# Refining a nanobody against bacterial acylphosphatase

The target is a bacterial acylphosphatase, a small enzyme that hydrolyzes acyl phosphates. The site in question is formed by a β-strand and the helix beside it.

Target sequence: MSRIMARVSGIVQGVGFRYFVIRKATAYGLRGYVRNCFDGDVEVEAEGDKLMLEQLIEDLGRGPICAKVKNVETEWFDDEKGYRTFTLET

Starting nanobody, 124 residues long: QVQLVESGGGLVQAGDSLTLSCAASGRTDSIKAMGWFRQHPGKEREFVASILLSLPVTYYADSVKGRFTISRDDVKNMVYLQMNSLKPEDTAVYYCAAWLSPSPSPVTTDADYWGQGTQVTVSS

The two are predicted to dock like this:
């Protein structure tokens, strides 16, 4: 089991990005959160199966149709924080 | 085959900046990711940063986050590592690495190709 922290920059708020992330993460059985940051970025923390996390990272890089993803800055961790679900945070 | 050539290493003082470059040549159309590792004296290679070549995704080790920036130039088949706020702890041989297989998390030493390395020395 693995965990990632990702910071997504670009035109990524107000374009359905957080809903897009929740849909993908839930479908992959991942746990964690997504939130909008004050500076316009989106933050994602996810844990679960490594192959599913890798797929989520690729989805973050593409984004939903209305988004323009400039960068997904990602860090891998070998541990889990113990999230029970994947949620929208504020 | 793929060849990787690093450049830009040298001797600098703490707080200085350096930019490393890695030029890829050969069958570069199959490269999926490129990145940087470093090797401190007497230690194993450790991950520094990497970038996917088809998506805007970057990875950083915690020790360099906020100080180092990886970028790419697709036209020149170049990857750059901008190293700011250098510390003596950053002293190492820096290696360019490339992954050919589908690997959306290029942060391990299983890279398919490696450069010969460039020395970075940061004096206090």
């Amino acid at each position: 089991m693995s965990r990632i922290m990702a910071r997504v920059s670009g035109i990524v708020q107000g374009v359905g990005f957080r809903y897009f992330v929740i849909r993908k993460a839930t479908a992959y059985g991942l746990r964690g959160y997504v939130r909008n940051c004050f500076d316009g970025d989106v933050e994602v923390e996810a844990e679960g199966d490594k192959l599913m996390l890798e797929q989520l990272i690729e989805d973050l890089g593409r984004g939903p149709i209305c988004a323009k993803v400039k960068n997904v800055e990602t860090e891998w961790f070998d541990d889990e924080k113990g999230y029970r679900t994947f949620t929208l945070e504020t | 085959q793929v060849q990787l050539v690093e450049s830009g290493g040298g001797l600098v003082q703490a707080g200085d900046s350096l930019t490393l470059s890695c030029a890829a040549s050969g069958r570069t159309d199959s490269i999926k990711a490129m990145g940087w590792f470093r090797q401190h004296p007497g230690k194993e290679r450790e991950f520094v940063a990497s970038i996917l070549l088809s998506l805007p995704v970057t990875y950083y080790a915690d020790s360099v986050k906020g100080r180092f920036t990886i970028s790419r130039d697709d036209v020149k088949n170049m990857v750059y590592l901008q190293m700011n706020s250098l510390k003596p702890e950053d002293t190492a041989v820096y290696y360019c690495a490339a992954w050919l297989s589908p690997s959306p998390s290029p942060v391990t030493t299983d890279a398919d190709y490696w450069g010969q390395g460039t020395q970075v020395t940061v004096s206090s």

All structures here are modeled, so read every effect on binding as a prediction rather than a measurement. Residues are numbered sequentially along each chain, without an antibody numbering scheme.

At the start, the binder's CDR2 and adjoining framework lie along the strand, with Pro56, Thr58 and Tyr60 making backbone hydrogen bonds to the target at Val72 and Thr74. Binder Lys65 forms a salt bridge with target Glu75, while CDR3 meets target Glu54, Glu58 and Trp76. Each step makes one substitution in the running best, the best design up to that point.

## Step 1: Pro56Asn

For the Pro56Asn variant, predicted affinity falls sharply relative to the starting design. In CDR2, Pro56 rests against target Gly61, Val69 and Lys70 and hydrogen-bonds to the backbone of Val72. With asparagine, no reliable binding pose emerges. A flexible, polar side chain may be a poor substitute for the compact ring.

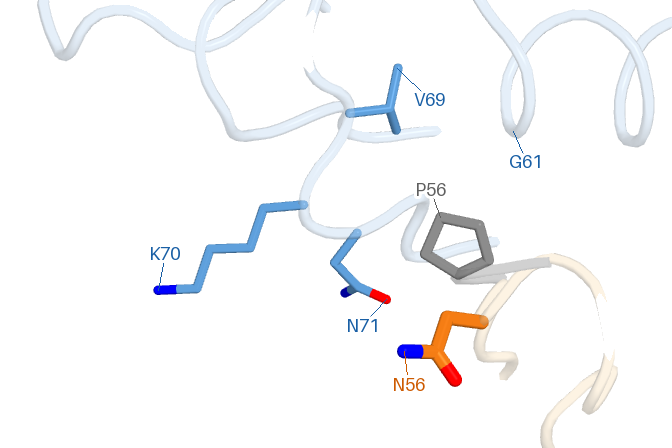
Pro56Asn overlaid on the earlier pose near target Gly61, Val69, Lys70 and Asn71, with the old side chain gray, the new one orange and target residues blue. Each close-up shows one of several predicted models, with close polar atoms joined by dashes; the text goes by what most predictions agree on, which may be fewer bonds.

## Step 2: Leu55Ile

Against the target, Leu55Ile makes for a worse predicted binder. Either side chain at this CDR2 position touches target Glu58, but in CDR3, Pro104 loses its packing against target Glu58, as does Ser105 against target Glu54. Branching closer to the backbone may shift how the binder sits.

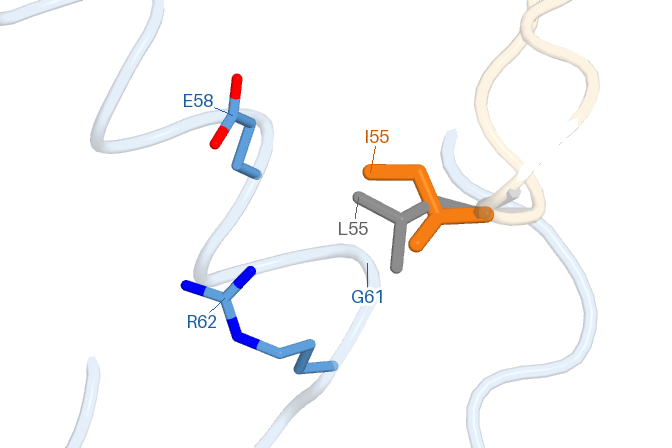
Leu55Ile beside target Glu58, Gly61 and Arg62.

## Step 3: Pro104His

With Pro104His, the binder's predicted hold on the target tightens. The CDR3 proline lies against target Glu54 and Glu58, whereas histidine only grazes Glu54, and binder Ser105 stops packing against that glutamate. These thinner contacts do not explain the gain. The variant becomes the running best.

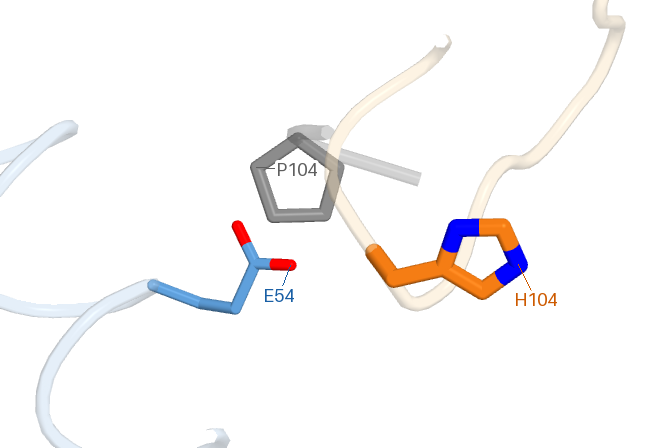
Pro104His near target Glu54, with the old binder overlaid on the new pose.

## Step 4: Tyr59Met

For the Tyr59Met variant, computed affinity drops far below that of the running best. Tyr59 in CDR2 spans helix and strand, touching target Ile57, Thr74 and Trp76. Methionine leaves the binder without a convincing pose, suggesting that hydrophobicity alone cannot replace the broad aromatic ring.

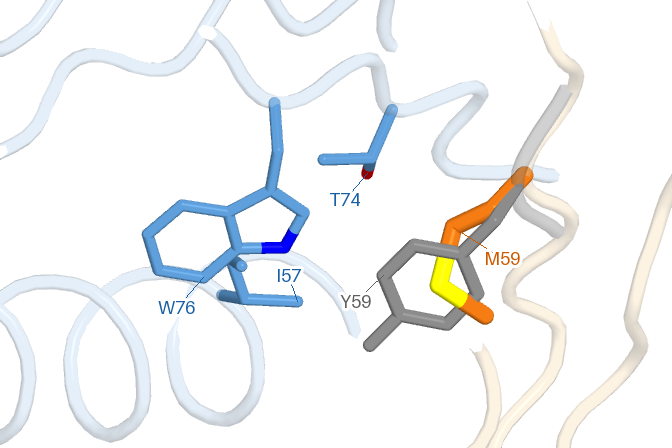
Tyr59Met overlaid on the earlier pose, with target Ile57, Thr74 and Trp76.

## Step 5: Val57Ile

Val57Ile is predicted to make a much worse binder. Val57 in CDR2 sits against target Ile57 and Val72, and the variant cannot be placed with confidence. Isoleucine keeps the nonpolar chemistry, so its extra carbon may be hard to accommodate in this design.

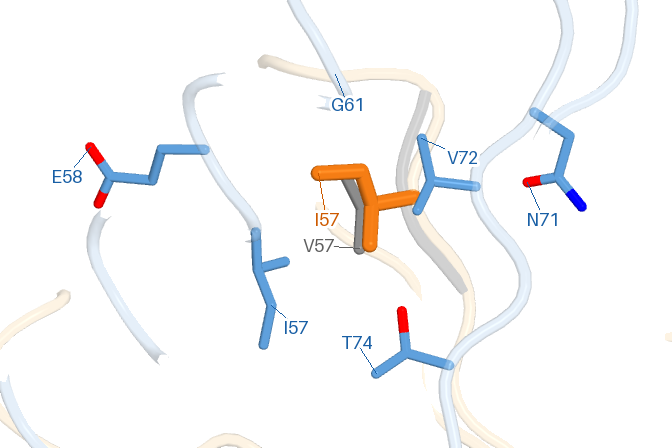
Val57Ile overlaid on the earlier pose, near target Ile57, Gly61 and Val72.

## Step 6: Thr58Leu

The change Thr58Leu gives a tighter modeled grip. Threonine at this CDR2 position hydrogen-bonds to target Asn71. Leucine gives up that bond and lies against target Asn71 and Glu73, keeping the backbone bonds to Val72 and Thr74. Even polar residues have hydrocarbon segments, and covering them may be worth more than a hydrogen bond for which water competes. Leu58 joins His104 in the running best.

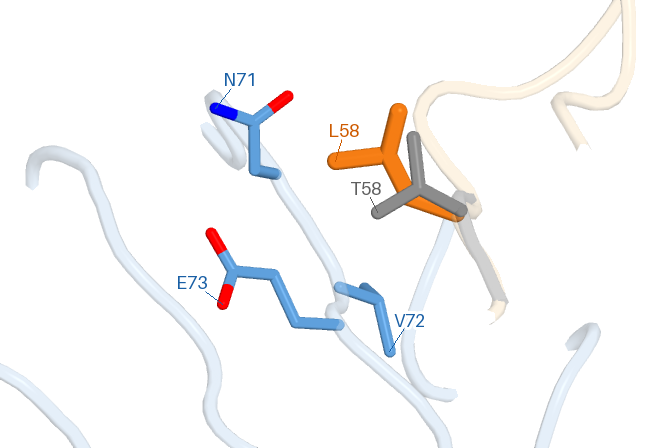
Thr58Leu beside target Asn71, Val72 and Glu73.

## Step 7: Ser105Asp

For the Ser105Asp variant, predicted affinity falls steeply. In the running best, Ser105 of CDR3 hydrogen-bonds to target Glu54 through both backbone and side chain, and it also bonds to and rests on target Trp76. Aspartate yields no dependable pose, plausibly because its negative charge repels Glu54.

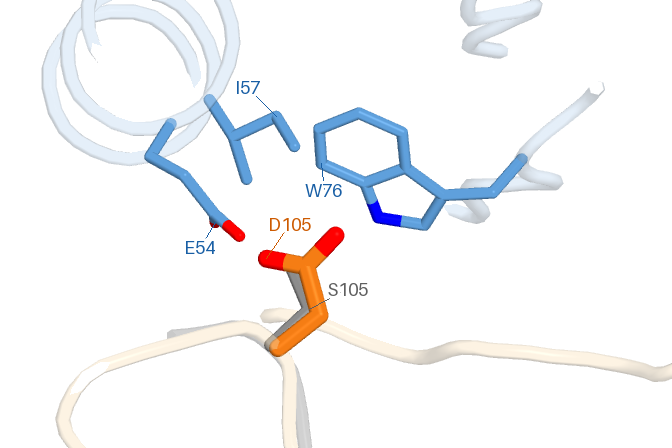
Ser105Asp overlaid on the earlier pose, with target Glu54, Ile57 and Trp76.

## Step 8: Ser105Gly

Against the target, Ser105Gly makes for a far weaker binder in the model. Glycine retains the backbone hydrogen bond to target Glu54 but loses the side-chain bonds and the contact with target Trp76. Since it adds neither charge nor bulk, the loss suggests that serine's side chain itself contributes.

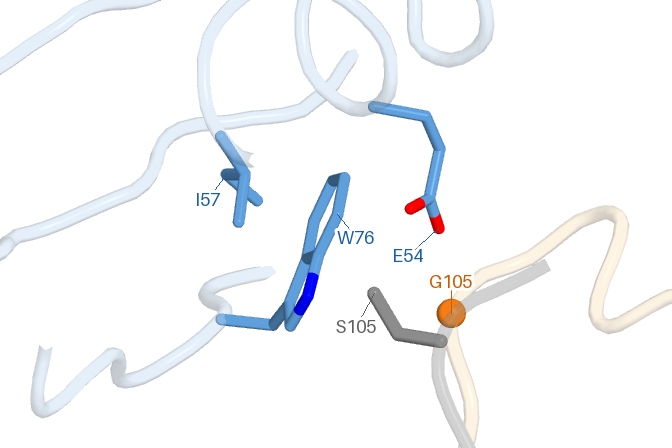
Ser105Gly beside target Glu54, Ile57 and Trp76.

## Step 9: Val57Ile

With Val57Ile, now made next to Leu58, the predicted hold is tighter. The binder's isoleucine keeps valine's contacts with target Ile57 and Val72 and also reaches target Gly61 on the helix. It is carried into the running best.

The same substitution fares badly in step 5, and the only sequence difference is Thr58Leu. That neighbor may adjust the strand enough for the extra carbon to fit. A rejected substitution can deserve another look once its surroundings change.

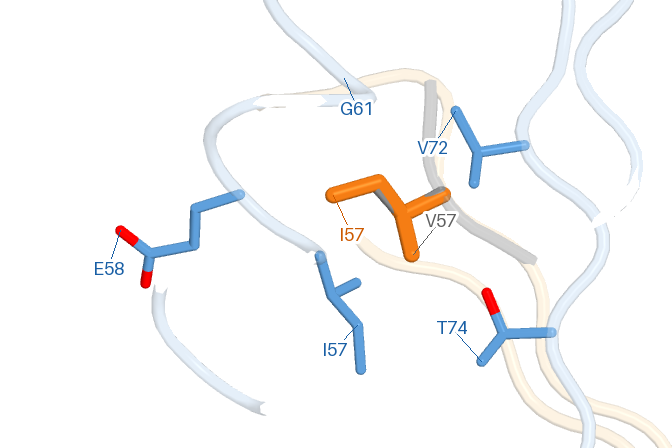
Val57Ile among target Ile57, Glu58, Gly61, Val72 and Thr74.

## Step 10: Ser105Thr

For the Ser105Thr variant, expected affinity is far lower than for the running best. Threonine touches target Glu54 and Trp76 but makes none of serine's hydrogen bonds. Its added methyl group may keep the hydroxyl from the geometry those bonds require.

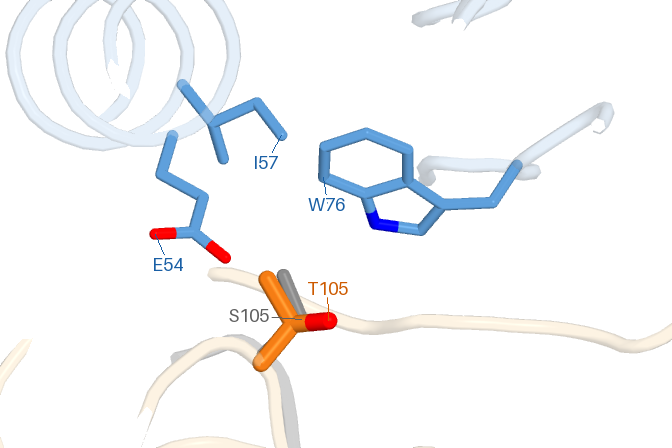
Ser105Thr beside target Glu54, Ile57 and Trp76.

## Step 11: Pro56Gly

Pro56Gly makes for a much poorer predicted binder. Glycine removes the ring that meets target Gly61, Val69 and Lys70, and no trustworthy pose remains. Lost packing and a more mobile backbone could both contribute.

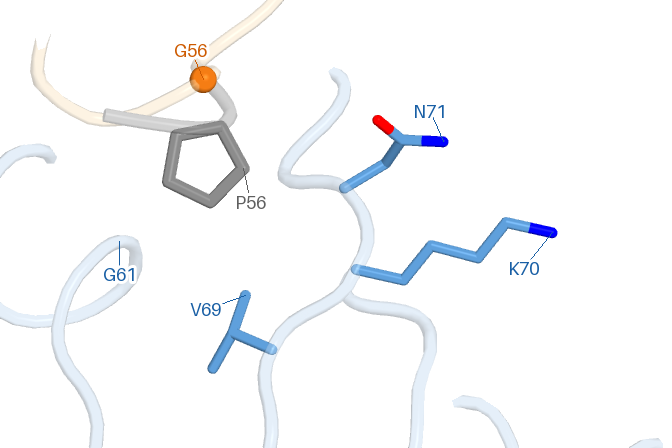
Pro56Gly overlaid on the earlier pose, with target Gly61, Val69, Lys70 and Asn71.

## Step 12: Tyr59Lys

The change Tyr59Lys greatly loosens the computed hold. Tyrosine covers target Ile57, Thr74 and Trp76, while the lysine variant has no well-defined placement. A flexible, charged chain probably suits this largely nonpolar patch poorly.

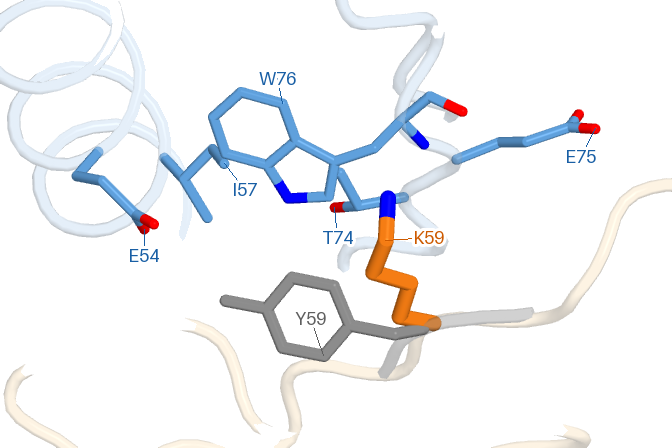
Tyr59Lys overlaid on the earlier pose, near target Ile57, Thr74 and Trp76.

## Step 13: Ser105Arg

For the Ser105Arg variant, predicted affinity plunges. Serine's bonds to target Glu54 and Trp76 disappear, and arginine finds no lasting contact, although its charge complements the glutamate. In the framework, Tyr60 loses its backbone bond to target Thr74, and Asp62 loses its bond and packing with target Glu75. The long side chain appears to push the binder out of position.

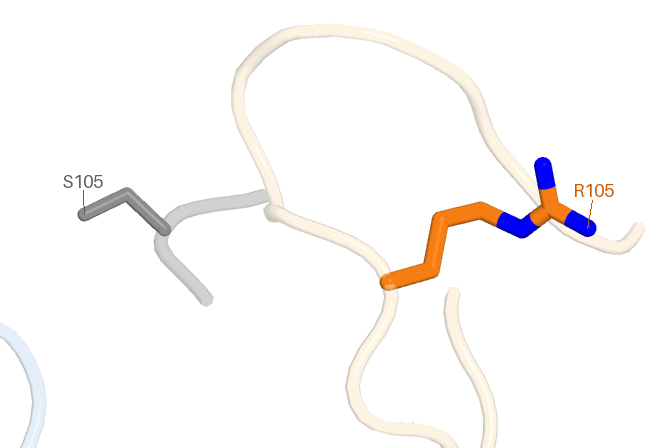
Ser105Arg with the old binder overlaid on the new pose and no target residue near enough to draw.

## Step 14: Pro56Ala

Against the target, Pro56Ala is expected to make a far worse binder. Alanine preserves the backbone bond to target Val72 but loses proline's contacts with Gly61, Val69 and Lys70. Together with asparagine and glycine, it points to the ring's shape and rigidity as what matters here.

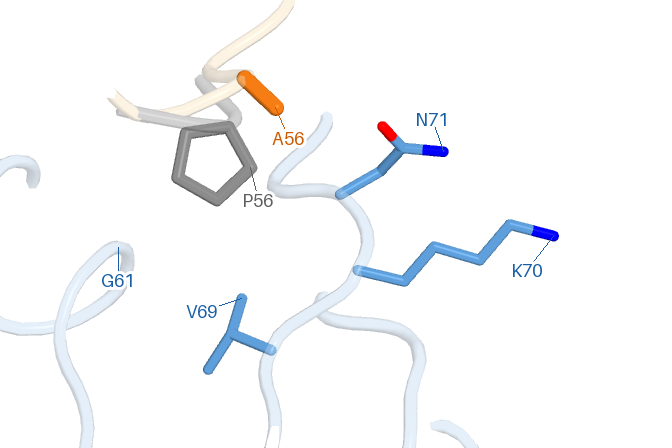
Pro56Ala beside target Gly61, Val69, Lys70 and Asn71.

## Step 15: Tyr59His

With Tyr59His, the modeled grip is much looser. Histidine still lies against target Ile57 and Trp76, and it hydrogen-bonds to Thr74 and Trp76. Elsewhere, new contacts include a backbone bond from binder Tyr60 to target Trp76 and packing of binder Asp62 against target Phe77. However, binder Pro56 leaves target Gly61, Leu58 leaves target Asn71, and Asp62 loses its bond to target Glu75. The new hydrogen bonds apparently cannot repay the loss of tyrosine's larger ring and the fit around it.

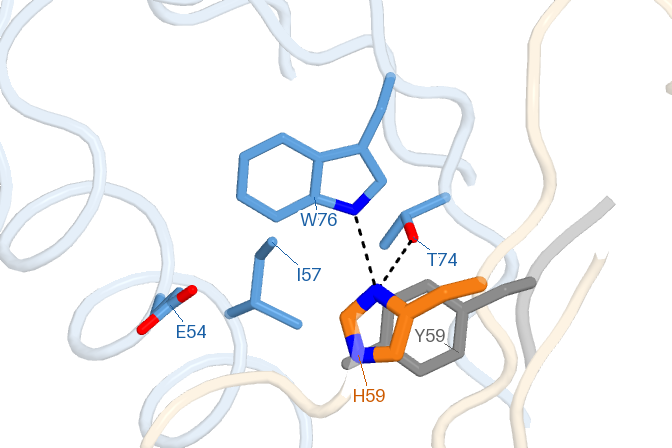
Tyr59His among target Glu54, Ile57, Thr74 and Trp76.

## Step 16: Leu55Glu

For the Leu55Glu variant, computed affinity falls a long way. In the running best, Leu55 now leans on target Arg62. Glutamate could in principle form a salt bridge there, yet no credible pose results. The contact may depend on nonpolar packing along the arginine's stalk.

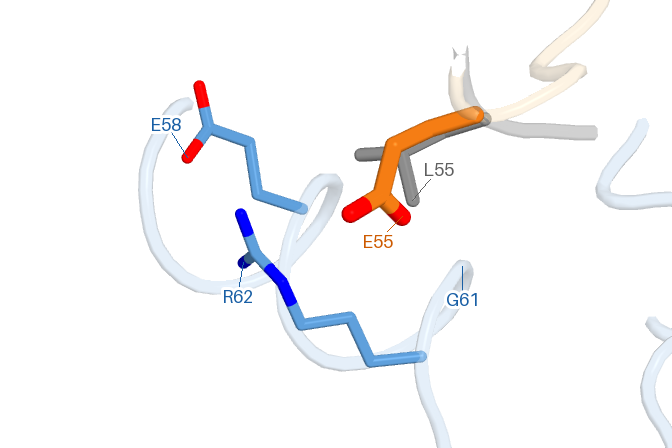
Leu55Glu overlaid on the earlier pose, with target Glu58, Gly61 and Arg62.

## Step 17: Leu55Phe

Leu55Phe makes for a much weaker predicted binder. Phenylalanine only brushes target Arg62, where leucine sits closely, and binder Pro56 loses contact with target Val69. As with isoleucine, a nonpolar residue of a different shape seems to disturb other parts of the interface.

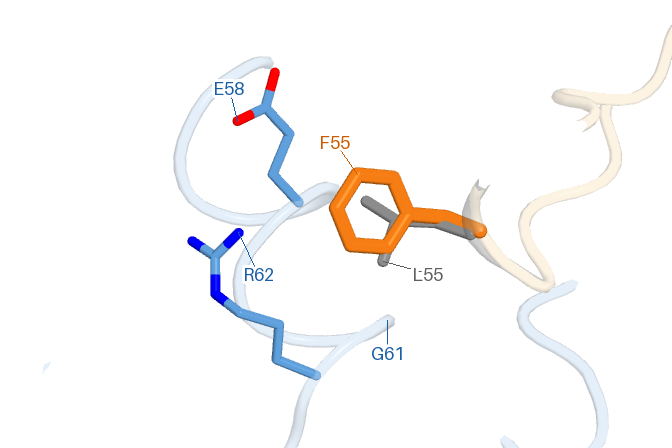
Leu55Phe beside target Glu58, Gly61 and Arg62.

## The final design: Val57Ile, Thr58Leu and Pro104His

The best design overall is the one from step 9, carrying Val57Ile, Thr58Leu and Pro104His. It is predicted to bind far better than the starting nanobody, and its interface is modeled with confidence.

Final sequence: QVQLVESGGGLVQAGDSLTLSCAASGRTDSIKAMGWFRQHPGKEREFVASILLSLPILYYADSVKGRFTISRDDVKNMVYLQMNSLKPEDTAVYYCAAWLSPSHSPVTTDADYWGQGTQVTVSS

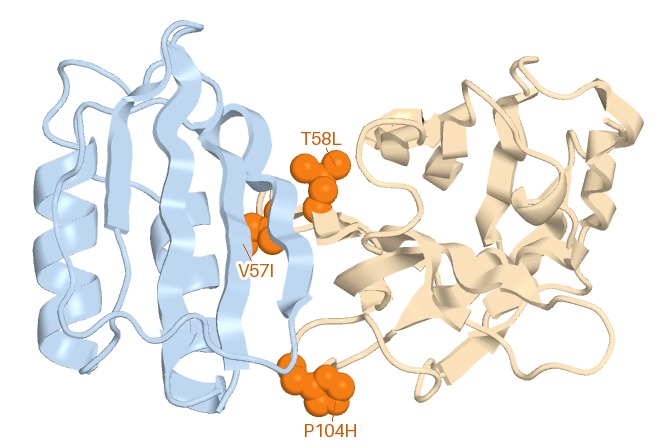
The final complex, with the target pale blue, the binder pale orange and the Val57Ile, Thr58Leu and Pro104His side chains as orange spheres.

## What this target wants from a binder

The predictions favor a binder whose CDR2 and adjoining framework pair with the target's backbone at Val72 and Thr74, supported by closely fitting, mostly nonpolar side chains. Leu55 meets target Arg62, the Pro56 ring sits between helix and strand, and Tyr59 covers target Ile57, Thr74 and Trp76. Leucine is preferred over threonine at binder position 58, and isoleucine at 57 helps only once that leucine is present. The salt bridge from binder Lys65 to target Glu75 persists, though no step tests it.

In CDR3, the models favor histidine over proline at 104, for reasons the contacts leave open. At 105 they favor serine, whose small side chain can hydrogen-bond to target Glu54 and Trp76.

The predictions argue against adding charge at binder positions 55, 59 or 105, giving up Pro56 or Tyr59, reshaping Leu55, and making Ser105 either larger or smaller.